Nanobody design against a CSD domain-containing protein

This site asks a binder to handle greasy and charged chemistry side by side. A loop tryptophan and a patch of hydrophobic strand residues lie among lysine, arginine and glutamate side chains, so covering the nonpolar surface also means accommodating charges of both signs. The target is a CSD domain-containing protein from unclassified Candidatus Omnitrophota, possibly just one domain of it, and the binder is a nanobody (VHH). All structures and binding changes here are computed, and none has been checked by measurement.

Target sequence: MQVGTISKIFHDGEYGKITTRNGQEAHFHKGCLWNTEFEELKEGQGVEFEIQPSYKGHLAFQIRLYIEEIGI

Starting nanobody: QVQLQESGGGLVQAGGSLRLSCAASERLDSRYVVGWFRQAPGREREFLAQIRWSDGSRYYAESVKDRTTISRDNAKNTVYLEMNNLNADDTGIYFCAANRRRSSNGSYGEDYWGQGTQVTVSS

Co-folded model of the target and the binder:
């Protein structure tokens, strides 16, 4: 599992991009989501995911919303 | 809370095929995603495939996609995993899992896991 942030959402195409914590970029499509729906995603959300290489770079899959506990 | 029961495991010859079933205790609605995972002894649990109930979209781990099929039967509340050309590395416990997206901000929800079914591949 890696962590990252949703950096772009392309609503018409039902796909998006994730920036990993180490600065790499991965892409995803609606089918790569596990515990959330594409229509509920927002840019800036934290996510956990797995990465595999793909024809167009890195594909994120098993994407889960990552809810960070807010420090007091 | 949905309960999941895997079946169809057992002893399989190398080069053979498996067909596993995952029966759900209640109707799977459009908020569900269901997946198959496996765990070999001494290894981490590994994702194999998933199917999203809302649109039937399927996704496979690259390592197995050429020989693996996930499918469903809505009337039976059942998800299937077929895998061909088995080898010894496919030996392990196979689990189905589900997640149901809540409509409120219950956000990520818990995964529901079956108890698993053993698949053993012999030479």
């Amino acid at each position: 599992m890696q962590v990252g942030t949703i950096s772009k959402i392309f609503h018409d195409g039902e796909y998006g991009k994730i920036t990993t914590r180490n600065g790499q970029e991965a892409h995803f499509h609606k089918g790569c989501l596990w515990n959330t729906e594409f229509e509920e995603l927002k840019e800036g959300q934290g996510v956990e995911f797995e990465i595999q290489p793909s024809y167009k770079g890195h594909l994120a899959f098993q994407i889960r919303l990552y809810i960070e506990e807010i420090g007091i | 809370q949905v309960q999941l029961q895997e079946s169809g495991g057992g002893l399989v010859q190398a080069g053979g095929s498996l067909r596993l079933s995952c029966a759900a205790s209640e109707r799977l609605d459009s908020r569900y995603v269901v997946g198959w995972f496996r765990q070999a002894p001494g290894r981490e649990r590994e994702f194999l495939a998933q199917i999203r109930w809302s649109d039937g979209s399927r996704y496979y781990a690259e390592s197995v996609k050429d020989r693996t099929t996930i499918s469903r039967d809505n009337a039976k509340n059942t998800v299937y995993l077929e895998m061909n050309n088995l080898n010894a590395d496919d030996t392990g416990i196979y689990f189905c899992a589900a997640n149901r997206r809540r409509s409120s901000n219950g956000s990520y929800g818990e995964d529901y896991w079956g108890q698993g079914t053993q698949v053993t591949v012999s030479s």

Numbering runs sequentially along each chain, without an antibody numbering scheme. In the starting model, the binder's V33, F37, Q50, N99 and D111 surround the target's W34, while the binder's F47 and Y59 lie against the target's F61. Salt bridges join the binder's D55, R101 and D111 to the target's K30, E40 and R64, respectively. Each round modifies the best design so far and is compared with it.

Round 1. R52K/D55I, both in CDR2, lowers predicted affinity. The binder's R52 hydrogen-bonds to the backbone of the target's L33 and W34, and its D55 pairs with the target's K30. Lysine has fewer hydrogen-bond donors than arginine, and isoleucine cannot form a salt bridge, so either change could be costly. The variant has no reliable pose in which to tell them apart, and the starting design stays.

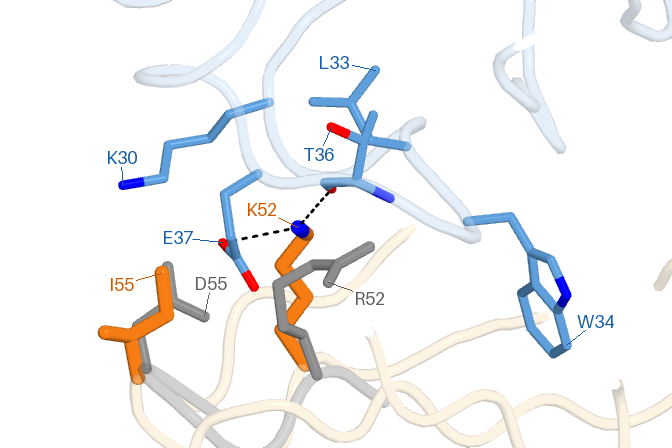
R52K/D55I near the target's K30, L33, W34 and E37, with old side chains in gray, new ones in orange and target residues in blue. The close-ups each come from a single predicted structure, whose polar contacts are dashed; the discussion ignores those that don't recur across predictions.

Round 2. With V33I/S104G, computed binding goes up. In CDR1, isoleucine rests against the target's W34 as valine does, with one more carbon to offer the ring. Position 104 in CDR3 makes no lasting contact as serine or glycine, though glycine allows a loop more backbone conformations. The contacts do not show which change matters, and both are carried forward.

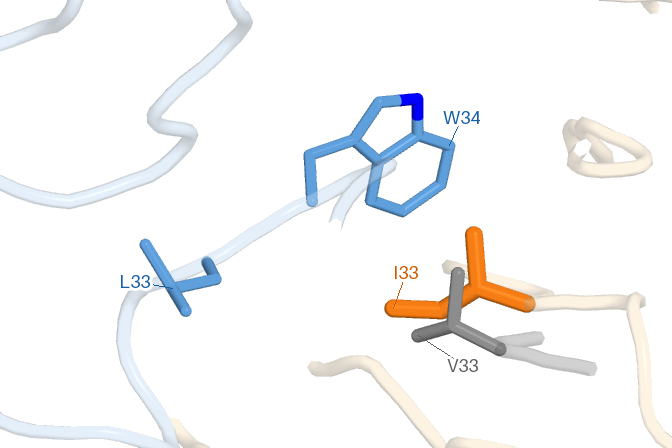
V33I beside the target's L33 and W34.

Round 3. G35D/Y59L is computed to be strongly unfavorable. The binder's G35, in CDR1, only grazes the target's W34. Its Y59, in CDR2, covers the target's H29, G31, C32 and F61 and hydrogen-bonds to Q52. Aspartate may crowd a charge against the tryptophan, and leucine gives up a broad, flat ring. No dependable pose emerges to test either explanation, and the pair is dropped.

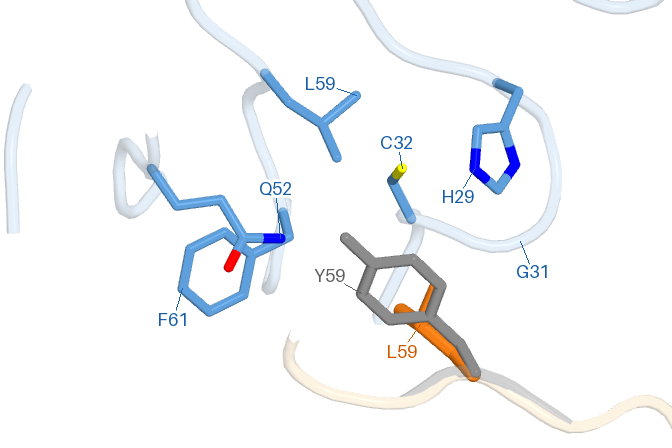
Y59L, with the variant laid onto the earlier design's pose, among the target's H29, G31, C32, Q52, L59 and F61.

Round 4. G35S/S107R makes the modelled interaction much weaker. The binder's S107, in CDR3, has no persistent target contact to lose, and the variant cannot be placed with confidence. Both variants that put a side chain at binder position 35 fare badly, which suggests there is little room beside the target's W34. Each includes a second change, however, so the large, charged R107 could be responsible here. Neither change is kept.

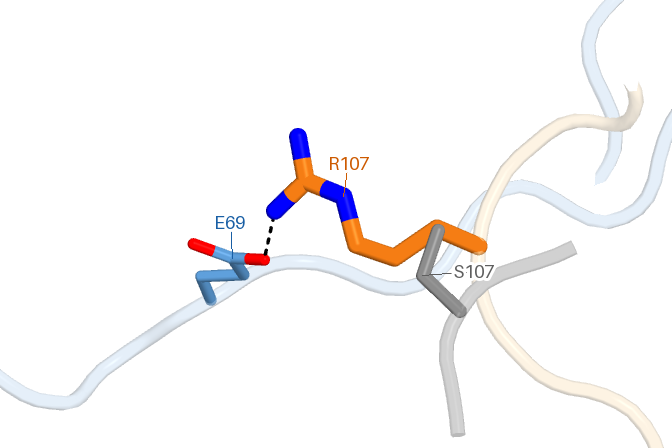
S107R shown with the target's E69.

Round 5. S57L raises predicted affinity. Serine at this CDR2 position makes no regular contact, whereas leucine reaches the target's K30 and G31. A lysine's hydrocarbon stem and a glycine's exposed backbone can both accept a nonpolar neighbor, which probably explains the gain. The binder's Y59 also picks up the target's L59. The binder's R52 loses its hydrogen bond to the target's L33 backbone and sits near the like charge of K30, but the balance is favorable and L57 joins the best design so far.

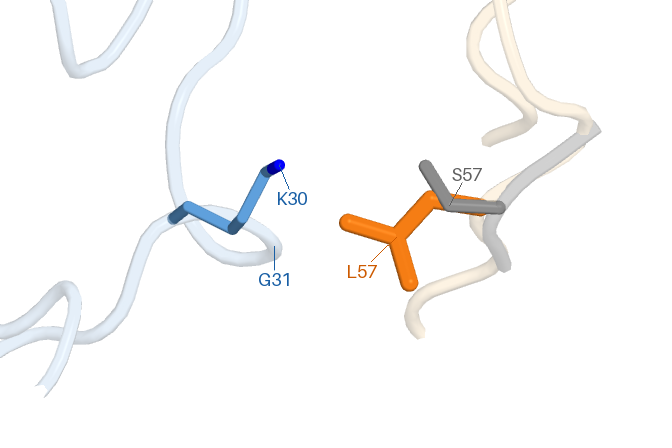
S57L next to the target's K30 and G31.

Round 6. R52K/D111Q is far inferior by the score. At this stage the binder's R52 lies against the target's E37 and forms a salt bridge with it, and lysine preserves the bridge. In CDR3, D111 both touches and hydrogen-bonds to the target's W34 while pairing with R64. Neutral glutamine retains only the hydrogen bond, and a new contact between the binder's A97 and that tryptophan does not compensate. The lost charge pair is a plausible cause, although the two changes are not separated. Both are discarded.

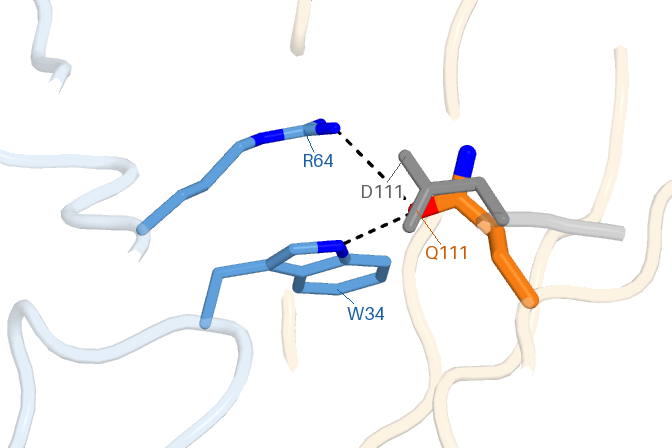
D111Q with the target's W34 and R64.

Round 7. N99F sends computed binding sharply down. The binder's N99, in CDR3, sits against the target's W34. An aromatic ring can be a good partner for tryptophan, but phenylalanine is much bulkier than asparagine and may not fit a space already lined by other binder residues. That remains an inference, since the variant's pose is uncertain. N99 stays.

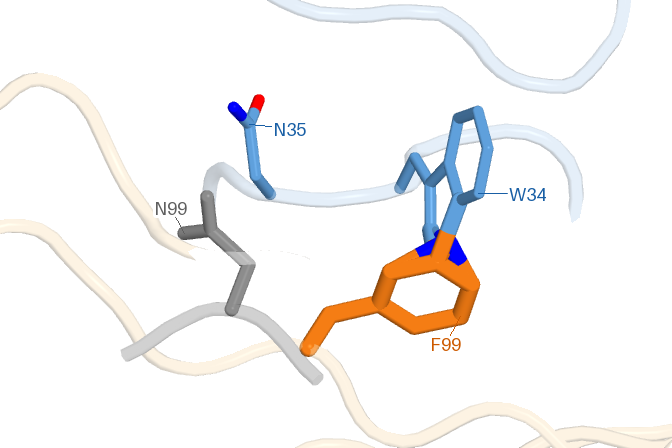
N99F beside the target's W34 and N35.

Round 8. For D111G, predicted affinity is much lower. Glycine removes the side chain that links the target's W34 and R64, and no trustworthy pose remains. This single change shows that the model depends on the aspartate. Together with the glutamine variant, it suggests that a hydrogen bond alone is not enough and that the short, negatively charged side chain matters. D111 is retained.

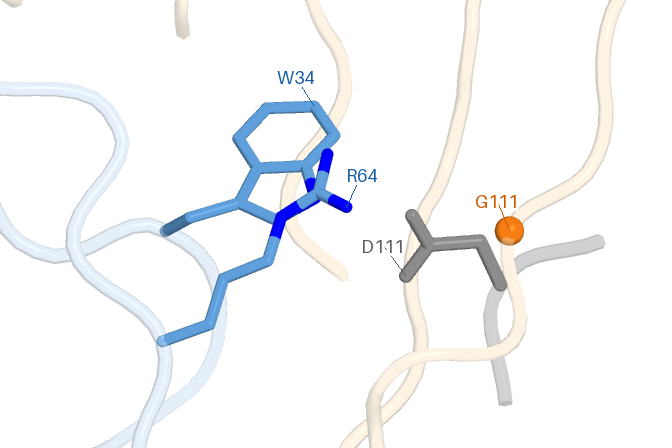
D111G near the target's W34 and R64.

Round 9. R52W is computed to be unfavorable. Replacing the binder's arginine removes a positive charge from beside the target's K30, but it also removes the salt bridge and side-chain contact with E37. Tryptophan leans on the target's L33 instead. That nonpolar contact appears to be worth less than what arginine supplies, and the change is not adopted.

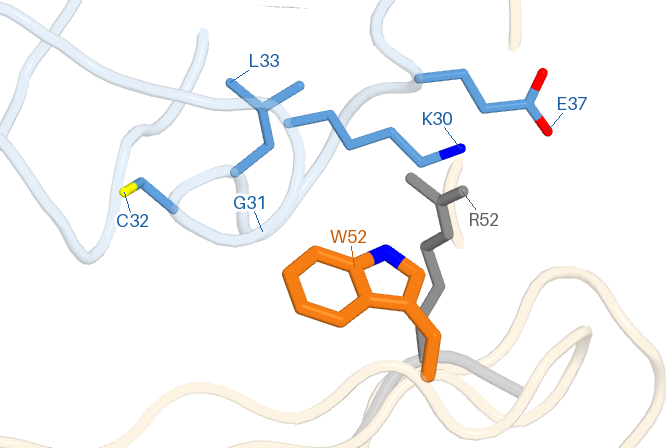
R52W among the target's K30, G31, C32, L33 and E37.

Round 10. Under R52F, the modelled interaction gets weaker. The smaller ring settles against the target's G31, again leaving E37 without this partner. Elsewhere, the binder's A97 meets the target's W34, and the backbone of the binder's G104 hydrogen-bonds to the target's E40, without making up the loss. Both aromatic replacements suggest that this spot prefers a long, polar, positive side chain, so R52 remains.

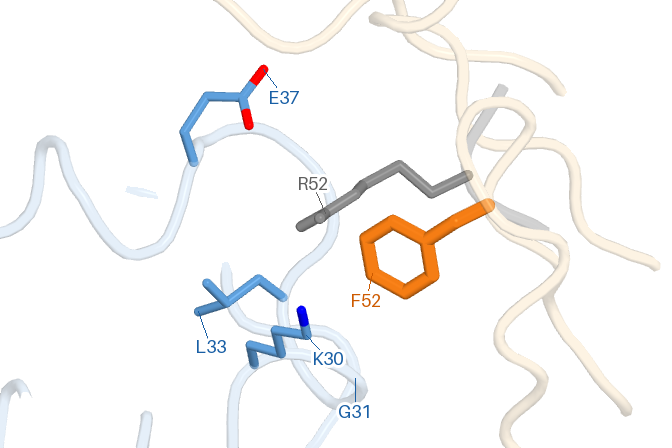
R52F near the target's K30, G31, L33 and E37.

Round 11. Y59F is superior by the score. Phenylalanine keeps the tyrosine's contacts with the target's H29, G31, C32, L59 and F61, giving up only the hydrogen bond to Q52. The ring therefore seems to be the useful part, which also fits the leucine variant in round 3. The hydroxyl may cost more to strip of water than its bond repays, though the contacts alone do not explain the gain. F59 is carried forward.

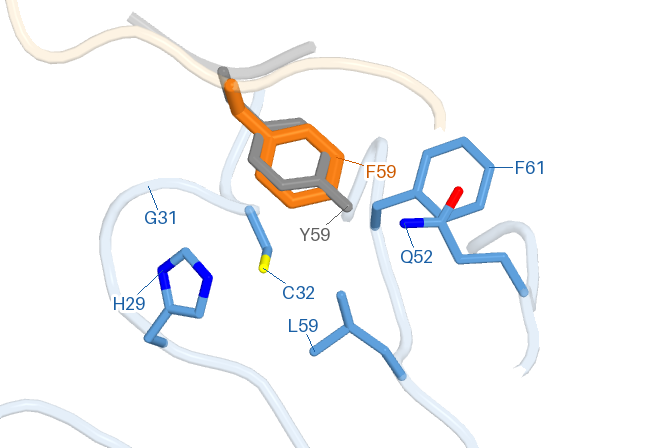
Y59F against the target's H29, G31, C32, Q52, L59 and F61.

Round 12. I33V leaves predicted affinity about the same. The restored valine touches the target's W34 just as isoleucine does. The binder's D55 regains its salt bridge with the target's K30, and the binder's A97 contacts the tryptophan, with no net benefit. Either branched side chain serves in this background, which cautions against crediting round 2 to isoleucine alone. The best design so far keeps I33.

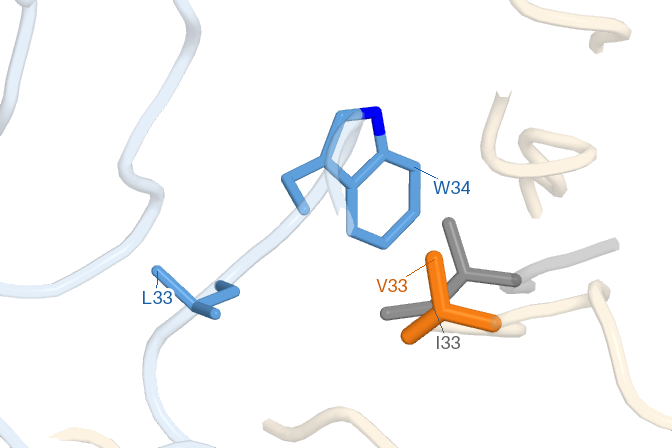
I33V next to the target's L33 and W34.

Round 13. With A98Y, computed binding is essentially unchanged. Alanine at this CDR3 position has only marginal contact with the target's W34, and the much larger tyrosine adds nothing to it, presumably because it points away. The binder's R52 gains a hydrogen bond to the target's K30 backbone, to no evident effect. A98 is left in place.

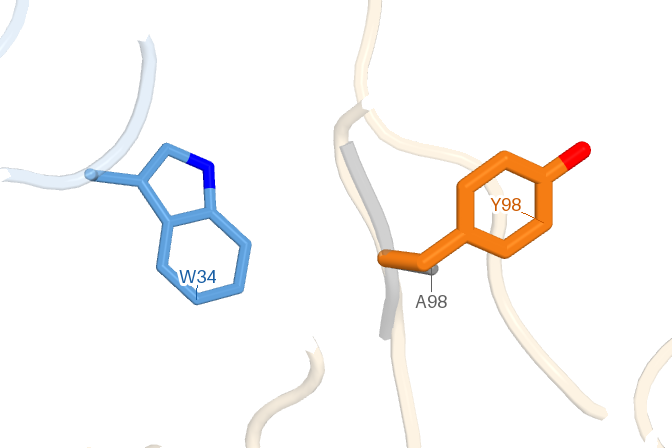
A98Y shown with the target's W34.

Round 14. N105D is computed to be roughly neutral. Neither residue at this CDR3 position holds a contact with the target, so the added negative charge has no stable partner. The binder's R52 recovers its hydrogen bond to the target's L33 backbone and no longer sits close to the charge of K30, but the outcome does not move. The change is not kept.

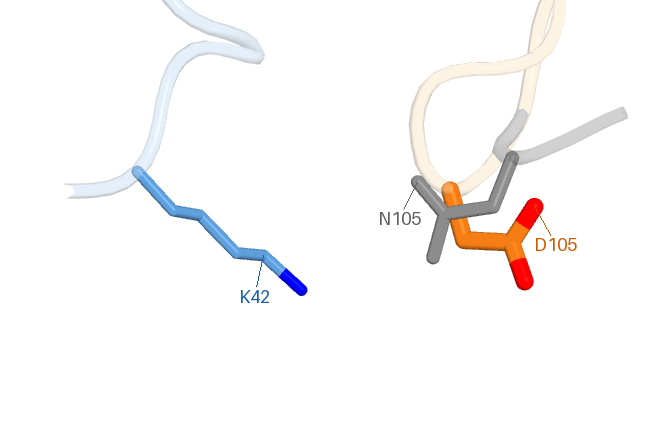
N105D shown with the target's K42.

Round 15. Y108F keeps the modelled interaction about as strong. The binder's Y108, in CDR3, rests on the target's N35 and L65, and phenylalanine extends that contact to Y66 and I67. The hydroxyl appears dispensable, yet touching more residues brings no predicted gain. Y108 stays.

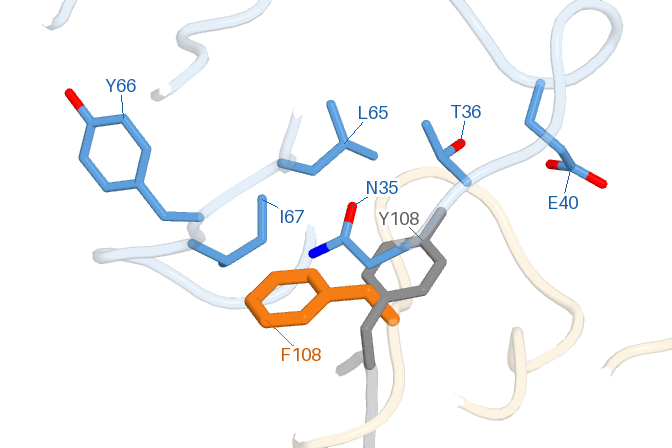
Y108F among the target's N35, L65, Y66 and I67.

Round 16. Y108L is on a par with the best design so far by the score. Leucine keeps the target's L65, gains I67 and lets go of N35. Since tyrosine, phenylalanine and leucine perform alike, this position seems to need no particular ring, and general hydrophobic bulk may be enough. The tyrosine is kept.

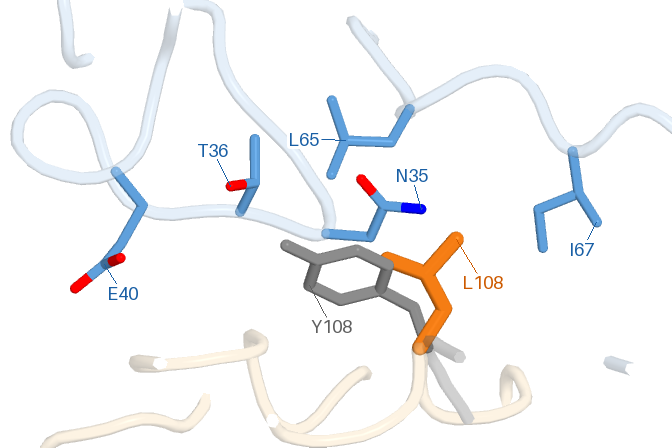
Y108L near the target's N35, L65 and I67.

The best design overall comes from round 11 and carries V33I/S57L/Y59F/S104G. Its predicted affinity is much higher than that of the starting nanobody, and its interface is modelled with confidence.

Final nanobody: QVQLQESGGGLVQAGGSLRLSCAASERLDSRYIVGWFRQAPGREREFLAQIRWSDGLRFYAESVKDRTTISRDNAKNTVYLEMNNLNADDTGIYFCAANRRRSGNGSYGEDYWGQGTQVTVSS

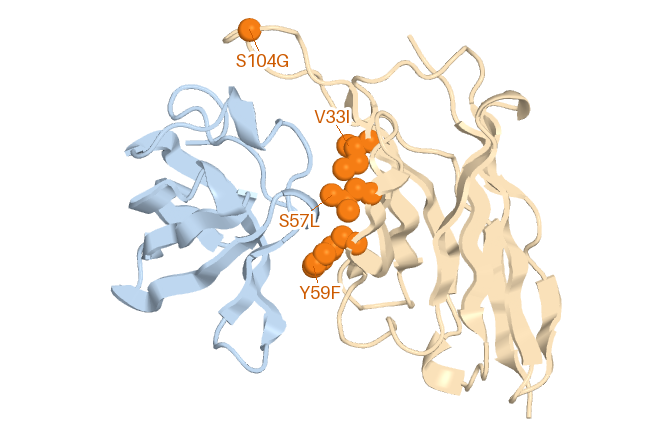
The whole final complex, with the target in pale blue, the binder in pale orange and side chains that differ from the start as orange spheres.

The predictions favor a close-fitting enclosure around the target's W34. On the binder, this means valine or isoleucine at 33, compact asparagine at 99 and, above all, aspartate at 111, which also pairs with the target's R64. Glycine is the safer choice at 35, though it is never changed alone. The binder's F37, F47 and Q50 complete the surface facing the target's W34, F61 and Q62, but are untested.

In CDR2, the predictions favor leucine at 57 against the target's K30 and G31, and phenylalanine at 59 across the patch from the target's H29 to F61. Arginine suits binder position 52, opposite the target's E37, and the untested R101 also pairs with the target's E37 and E40. Binder positions 98, 105 and 108 tolerate the replacements tried, without benefit. The changes to avoid are a bulky ring at 99, loss of the aspartate at 111, and aromatic residues in place of arginine at 52.